Nanobody designs against Immunity protein 50

The target is Immunity protein 50 from Flavobacterium terrigena.

Target sequence: MLAPKNIGNSFYMIEEILNRYESFSDSLISKICYERSNQNDGKIEVFIRCMNAYNDYQFESIKLVLTDVIEFRLIENNPFSALVVNSALLIKQDDFIIIDFFPDIFNEGLKLNSESDFMIRAKGINYQVLK

Starting nanobody, numbered sequentially rather than by an antibody scheme: QVQLQESGGGLVQAGGSLRLSCAASGRIKGIKEIGWFRQAPGKEREFVATIRWRTGITYYTDSVKGRFTISRDNAKNTVYLQMNSLKPDDTAVYYCAARENLYNVEFTESTFDYWGQGTQVTVSS

A model of the two together, with the target as the first chain:
Amino acid sequence: MLAPKNIGNSFYMIEEILNRYESFSDSLISKICYERSNQNDGKIEVFIRCMNAYNDYQFESIKLVLTDVIEFRLIENNPFSALVVNSALLIKQDDFIIIDFFPDIFNEGLKLNSESDFMIRAKGINYQVLK
Amino acid sequence: QVQLQESGGGLVQAGGSLRLSCAASGRIKGIKEIGWFRQAPGKEREFVATIRWRTGITYYTDSVKGRFTISRDNAKNTVYLQMNSLKPDDTAVYYCAARENLYNVEFTESTFDYWGQGTQVTVSS
Repeated sequence: MLAPKNIGNSFYMIEEILNRYESFSDSLISKICYERSNQNDGKIEVFIRCMNAYNDYQFESIKLVLTDVIEFRLIENNPFSALVVNSALLIKQDDFIIIDFFPDIFNEGLKLNSESDFMIRAKGINYQVLK
Repeated sequence: QVQLQESGGGLVQAGGSLRLSCAASGRIKGIKEIGWFRQAPGKEREFVATIRWRTGITYYTDSVKGRFTISRDNAKNTVYLQMNSLKPDDTAVYYCAARENLYNVEFTESTFDYWGQGTQVTVSS
């Protein structure tokens, strides 16, 4: 029977992802896939190794899936910043979600970085554990 | 169900230093961040510094950057605030605060779940 787990096919999983994976702190992105077909909106898959706070902070590999992609920004600056995430911002805004892997830091918190090297705006997010 | 106890406040001359401690006890397993706020008379409680409990990532308000350092000792469940180059404007009651939810990205009184009773810091000119 249906369990609450599949609220994760929508932007309503944001809180679960953030708390389980510690806002992707100390995470490593190994692969990024973008796919768009004639019949569907775009999909981005982010392959990321991150700590699972609900499993004694052991690192695991997941595939983060962004669906119905509205826009994204991916810029290769240099090898030092392209792979490591210190803390990601993941928020709901109107009818879509935004994930920013390189947000700005303000006195009063994290904020979207208009010059982020990696950010995705999409209508849906979910994830899949890869091992 | 989480208790926070501050210590280390007091009176100090401008330019001096103090170190505050915050001991956490109770059901602390779910804590994601612990930090410090301060409140001067007649003013709202304002953010000073916070540290991610597990990873040690730190955030500071601009007015204390370079002068204050937040740190943690996970074995003792304690967070410290080392305050150097103190100014009269740093005079306030300092509160330890903690939260369990990373969805809140803002550092405001309303986004923190647990609070200590406060410790007075007075900086004389």

All structures here are computed, and each effect on binding is a judgment drawn from the modelled interface, not a measurement.

Design 1. The first replacement is T55F, in the nanobody's CDR2, where the threonine rests against the target's M51. Predicted engagement of the target intensifies. The phenyl ring keeps M51 and also reaches target E22, S25, D26 and Y57, so it probably covers a surface that threonine is too small to span. Nearby, nanobody K32 settles against target E22 but gives up a hydrogen bond to the N19 backbone. This becomes the working design, on which further replacements are made.

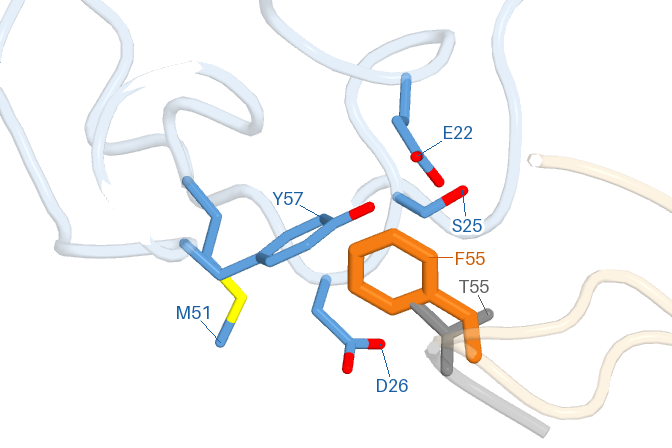
T55F beside target E22, S25, D26, M51 and Y57, with the old side chain in gray, the new one in orange and target residues in blue. Here and below, any dashes link polar atoms that lie close in one sampled model; the description keeps to bonds found in a majority of the models.

Design 2. F55Y adds a hydroxyl to the ring lying across that patch. The predicted consequence is much worse binding. Tyrosine keeps most of the contacts but loses target Y57. The hydroxyl may be awkward to bury, nudging the ring out of place, though the cost is large for so small a change in contacts. F55 stays.

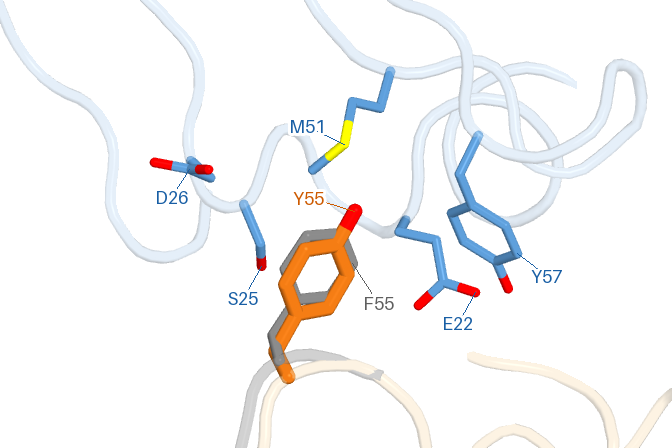
F55Y with target E22, S25, D26, M51 and Y57.

Design 3. S110E puts an acid on a CDR3 position where the serine makes no lasting contact with the target. The thing to know is that it leaves the modelled interaction essentially alone. The glutamate finds no partner either, which presumably explains the indifference, and it is not carried forward.

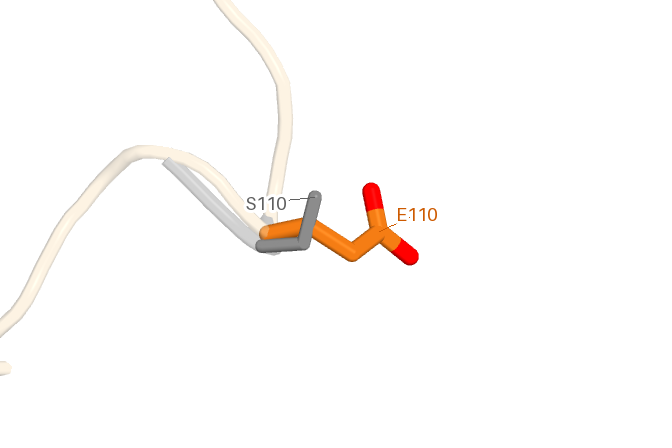
S110E, with no target residue near enough to be drawn.

Design 4. F55K trades the ring, which touches the target's acidic E22 and D26 as well as M51 and Y57, for a flexible cation. Computed engagement wanes sharply. The variant cannot be placed reliably on the target, so there are no new contacts to read. I infer that a charge complementary to the nearby acids is no substitute for a nonpolar face. The working design keeps F55.

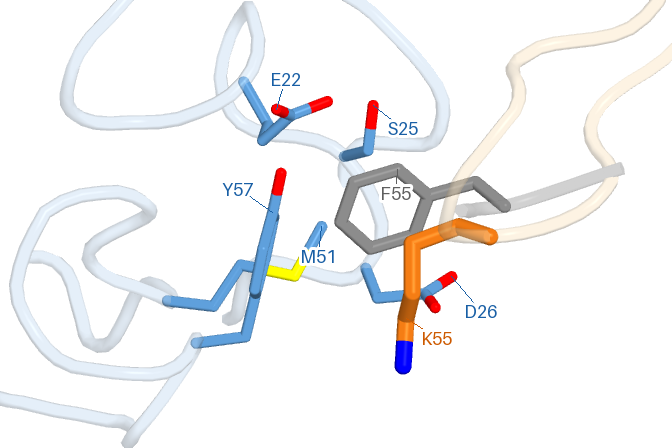
F55K with target E22, S25, D26, M51 and Y57.

Design 5. Here I57S and Y59L in CDR2 come with E106Y in CDR3. I57 leans on target N86, Y59 lies against target I105 and L110, and E106 only grazes target E108. Binding is predicted to worsen. S57 lets go of N86, L59 keeps only I105, and Y106 is as marginal as the glutamate was. Nanobody R52 also loses its hydrogen bond to target S87. Thinner packing along CDR2 is a plausible cause, but the replacements cannot be separated, and none is kept.

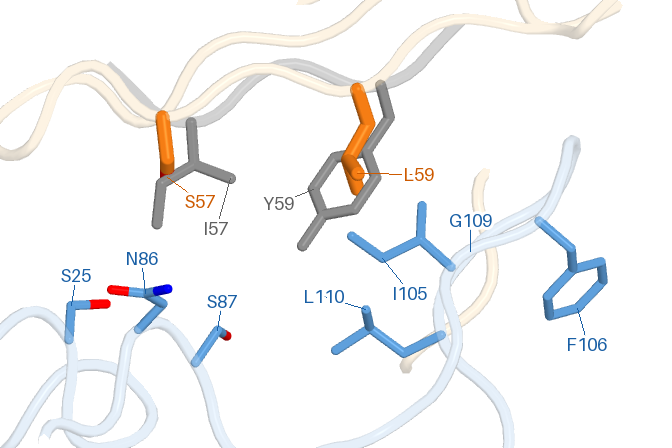
Y59L and I57S near target N86, S87, I105 and L110.

Design 6. R54K shortens a basic CDR2 side chain that lies against target Y57. The modelled interaction is about as strong as before. Lysine makes the same contact, which suggests that the guanidinium group is dispensable and a long basic side chain serves. With nothing gained, R54 remains.

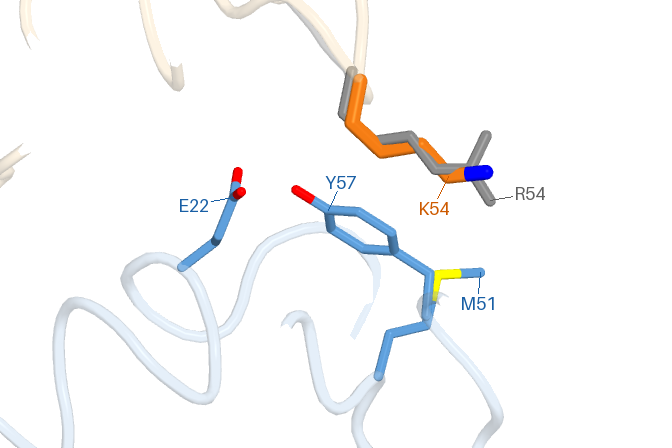
R54K near target E22, M51 and Y57.

Design 7. R54P, N101L and L102F are made together. R54 touches target Y57. In CDR3, N101 hydrogen-bonds to E15 and N19 on a target helix, while L102 bonds to N19 through its backbone and leans on E22. Predicted engagement falls steeply, and no dependable complex emerges. Leucine cannot make the side-chain hydrogen bonds of asparagine, proline may distort CDR2, and phenylalanine may crowd E22. Any of these could be responsible, and all are dropped.

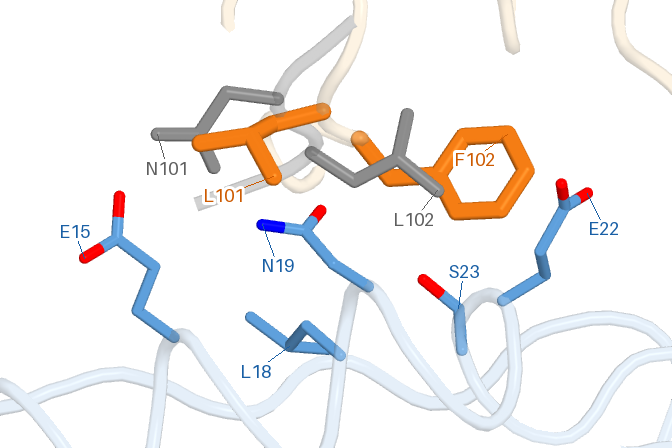
L102F and N101L laid onto the earlier design's pose, near target E15, L18, N19, E22 and S23.

Design 8. F55A and I57G trim CDR2, while F107W enlarges a CDR3 ring. F55 covers the patch around target M51, I57 touches target N86, and F107 lies on target E108 and G109. Binding is expected to hold roughly level. A55 retains only M51 and G57 makes no lasting contact, but W107 extends to target I105 and shows a main-chain hydrogen bond with E108. A gain in CDR3 may be offsetting losses in CDR2, or alanine may simply be tolerated in this setting. The working design is unchanged.

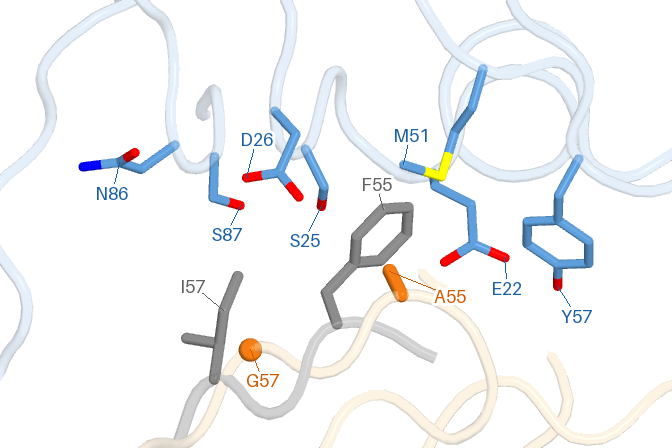
F55A and I57G near target E22, M51, Y57 and N86.

Design 9. K32Y in CDR1 is paired with E106K in CDR3. K32 lies along target N19 and E22, whereas E106 just brushes target E108. The pair greatly weakens the predicted interaction, leaving no trustworthy placement on the target. I suspect K32Y more, since it puts a bulky neutral ring where a cation sits beside an acid, but the charge reversal at 106 could contribute. Neither is kept.

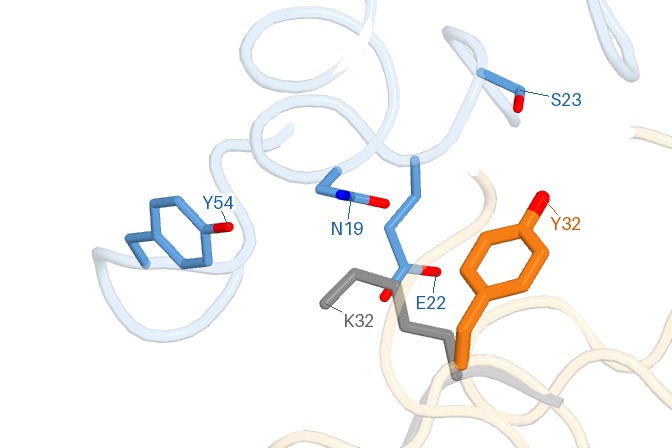
K32Y laid onto the earlier design's pose, near target N19, E22, S23 and Y54.

Design 10. K29R in CDR1 and S110E accompany F55T, a return to the starting residue. K29 and S110 have no consistent target partners, while F55 spans its usual patch. Modelled engagement drops markedly. T55 reaches only target M51, nanobody K32 comes away from target E22, and R29 and E110 remain unengaged. Given designs 1 and 3, losing the ring is the likeliest cause, although K29R is untested alone. The set is discarded.

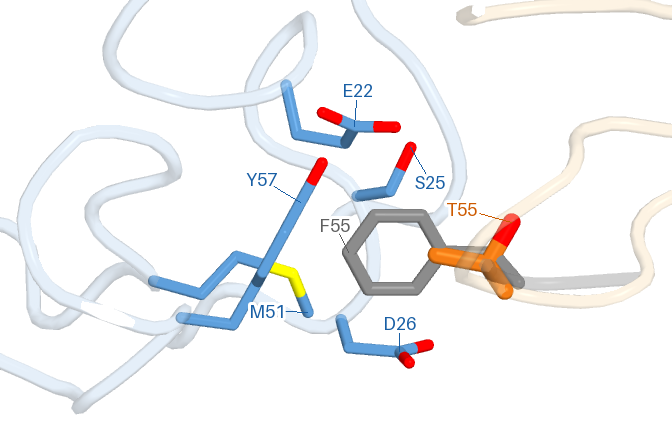
F55T with target E22, S25, D26, M51 and Y57.

Design 11. N101S and F107W both fall in CDR3. N101 hydrogen-bonds to target E15 and N19 and also rests on E15, while F107 covers target E108 and G109. Predicted binding improves. Serine preserves the hydrogen bonds with a smaller side chain, and tryptophan again adds target I105 and the main-chain bond to E108. Nanobody K32 regains its bond to the target N19 backbone, though framework F47 loses touch with target N107. The broader indole is an attractive explanation, consistent with design 8, but neither replacement is isolated. Both enter the working design.

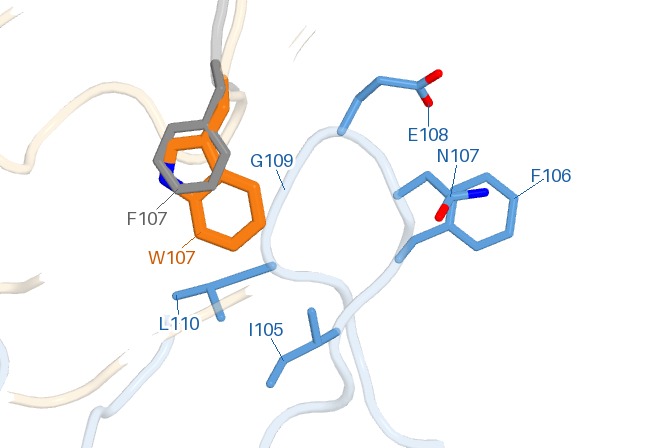
F107W beside target residues I105 through L110.

Design 12. F55S puts a small polar residue in place of the ring that stretches from target E22 to M51 and Y57. The computed interaction becomes far weaker. Serine merely skims E22, and other contacts loosen too: nanobody K32, I57 and Y59 come off target E22, N86 and L110 respectively. The ring may help seat its neighbours, though alanine's showing in design 8 warns that size is not the whole story. F55 is retained.

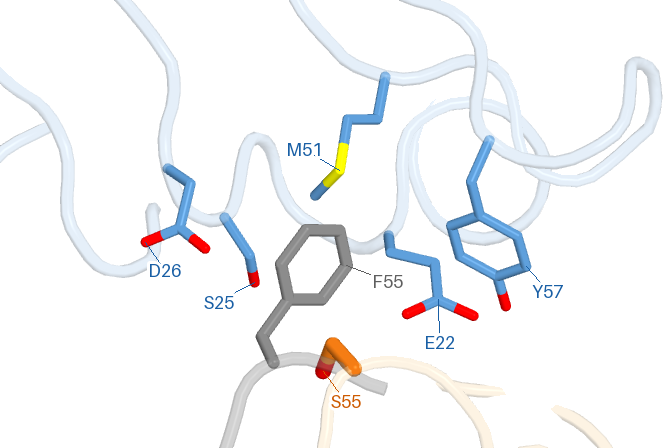
F55S with target E22, S25, D26, M51 and Y57.

Design 13. I57T keeps the branching of the isoleucine that rests on target N86, but is shorter and more polar. Predicted engagement wanes. Threonine hardly reaches N86, and nanobody R52 loses both its salt bridge to target E22 and its hydrogen bond to that residue's backbone. The isoleucine may help hold R52 in position as well as making its own contact. I57 stays.

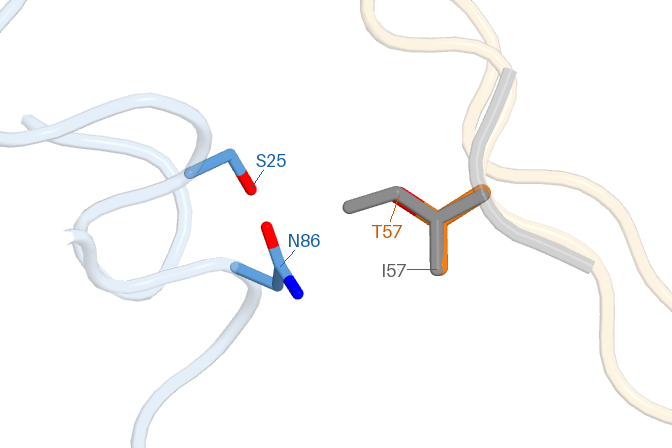
I57T near target S25 and N86.

Design 14. N104Y, V105S and S110E all alter CDR3. N104 and S110 have no regular target contacts, while V105 touches target L89 and pairs main chain to main chain with target L110. The modelled consequence is better binding. Y104 reaches the target's N-terminal segment, lying against L2 and hydrogen-bonding to its backbone. S105 gives up L89 but preserves the main-chain pairing, and E110 comes just within reach of L2. The new tyrosine contact is the most plausible source of the gain, without being isolated. All three join the working design.

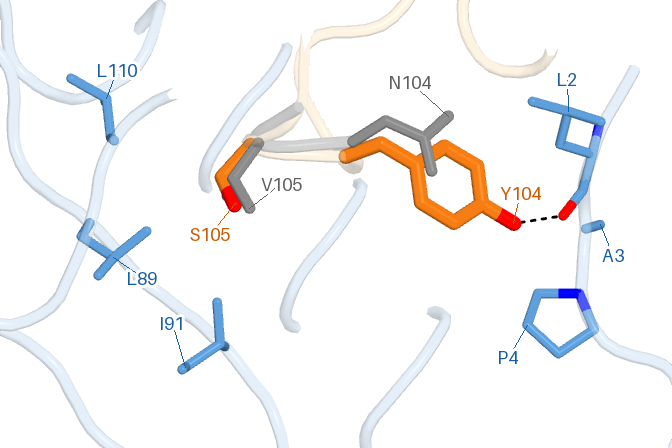
V105S and N104Y near target L2, A3, P4, L89 and L110.

Design 15. R52Y, Y59D and S105R come together. R52 forms a salt bridge with target E22 and hydrogen-bonds to its backbone and to S25 and S87. Y59 bonds to target S87 and lies on I105 and L110, and S105 pairs with the L110 backbone. Predicted binding weakens severely, and the complex no longer resolves into a credible arrangement. The set removes a charged anchor, puts an acid against nonpolar residues and adds bulk at the backbone pairing, so there are several possible causes. It is set aside.

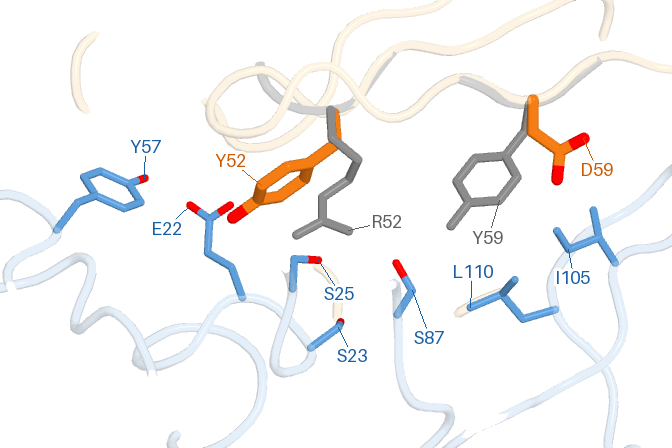
R52Y and Y59D laid onto the earlier design's pose, near target E22, S25, S87, I105 and L110.

Design 16. R52Y is now made alone, replacing the arginine that links target E22, S25 and S87. Computed engagement again falls steeply, with no reliable bound arrangement. This replacement is therefore enough to account for design 15, without clearing its companions. Tyrosine lacks both the charge and the spread of hydrogen-bond donors that this polar site appears to need. R52 remains.

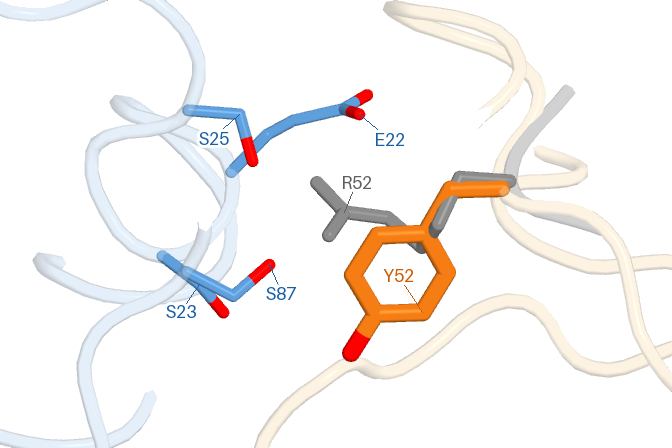
R52Y laid onto the earlier design's pose, near target E22, S23, S25 and S87.

Design 17. I57S is combined with E100H in CDR3. I57 sits on target N86, and E100 is at the very edge of target N19. Binding is expected to worsen. H100 stays peripheral, while S57 loses N86. The nanobody also loses the R52 salt bridge to target E22, the F55 contact with D26 and the Y59 hydrogen bond to S87. The resemblance to design 13 points toward position 57, though a part for H100 cannot be excluded. Neither is adopted.

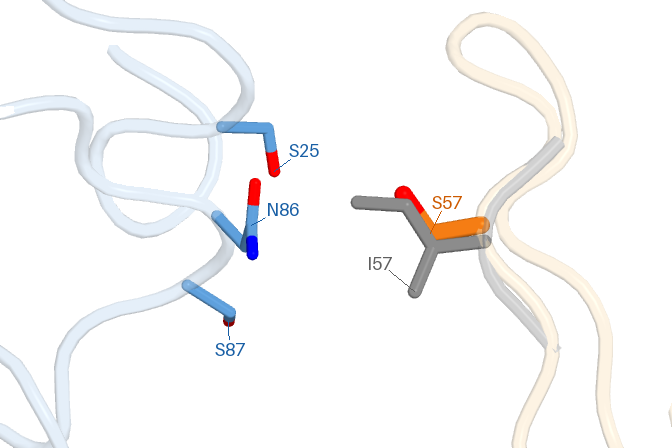
I57S near target S25, N86 and S87.

The best design overall is design 14, which carries T55F, N101S, N104Y, V105S, F107W and S110E. Its complex is modelled with confidence, and it is predicted to bind far better than the starting nanobody.

Final sequence: QVQLQESGGGLVQAGGSLRLSCAASGRIKGIKEIGWFRQAPGKEREFVATIRWRFGITYYTDSVKGRFTISRDNAKNTVYLQMNSLKPDDTAVYYCAARESLYYSEWTEETFDYWGQGTQVTVSS

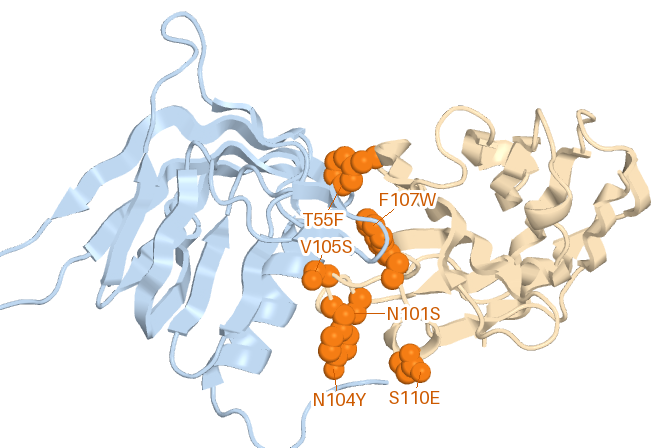
The whole final complex, with the target in pale blue, the nanobody in pale orange and the side chains that differ from the start as orange spheres.

The predictions favor a CDR2 that combines a charged anchor with nonpolar cover. That means arginine at 52 for target E22, S25 and S87, phenylalanine at 55 over target M51 and Y57, and isoleucine at 57 against target N86. Arginine or lysine serves at 54. Tyrosine at 59, which bridges target S87 to I105 and L110, and lysine at 32, beside target N19 and E22, also look worth keeping, although each was changed only alongside other residues.

In CDR3 they favor a small hydrogen-bonding side chain at 101 for target E15 and N19, tyrosine at 104 for target L2, and tryptophan at 107 for target I105, E108 and G109, all on evidence from combined replacements. Position 105 appears to work mainly through its backbone, and 110 accepts serine or glutamate. Nanobody L102 and Y103 along the target helix, and framework T61 and D62 at target N107, complete the modelled interface. The predictions argue against tyrosine at 52, against hydroxyl-bearing or positively charged side chains at 55, and against small polar residues at 57.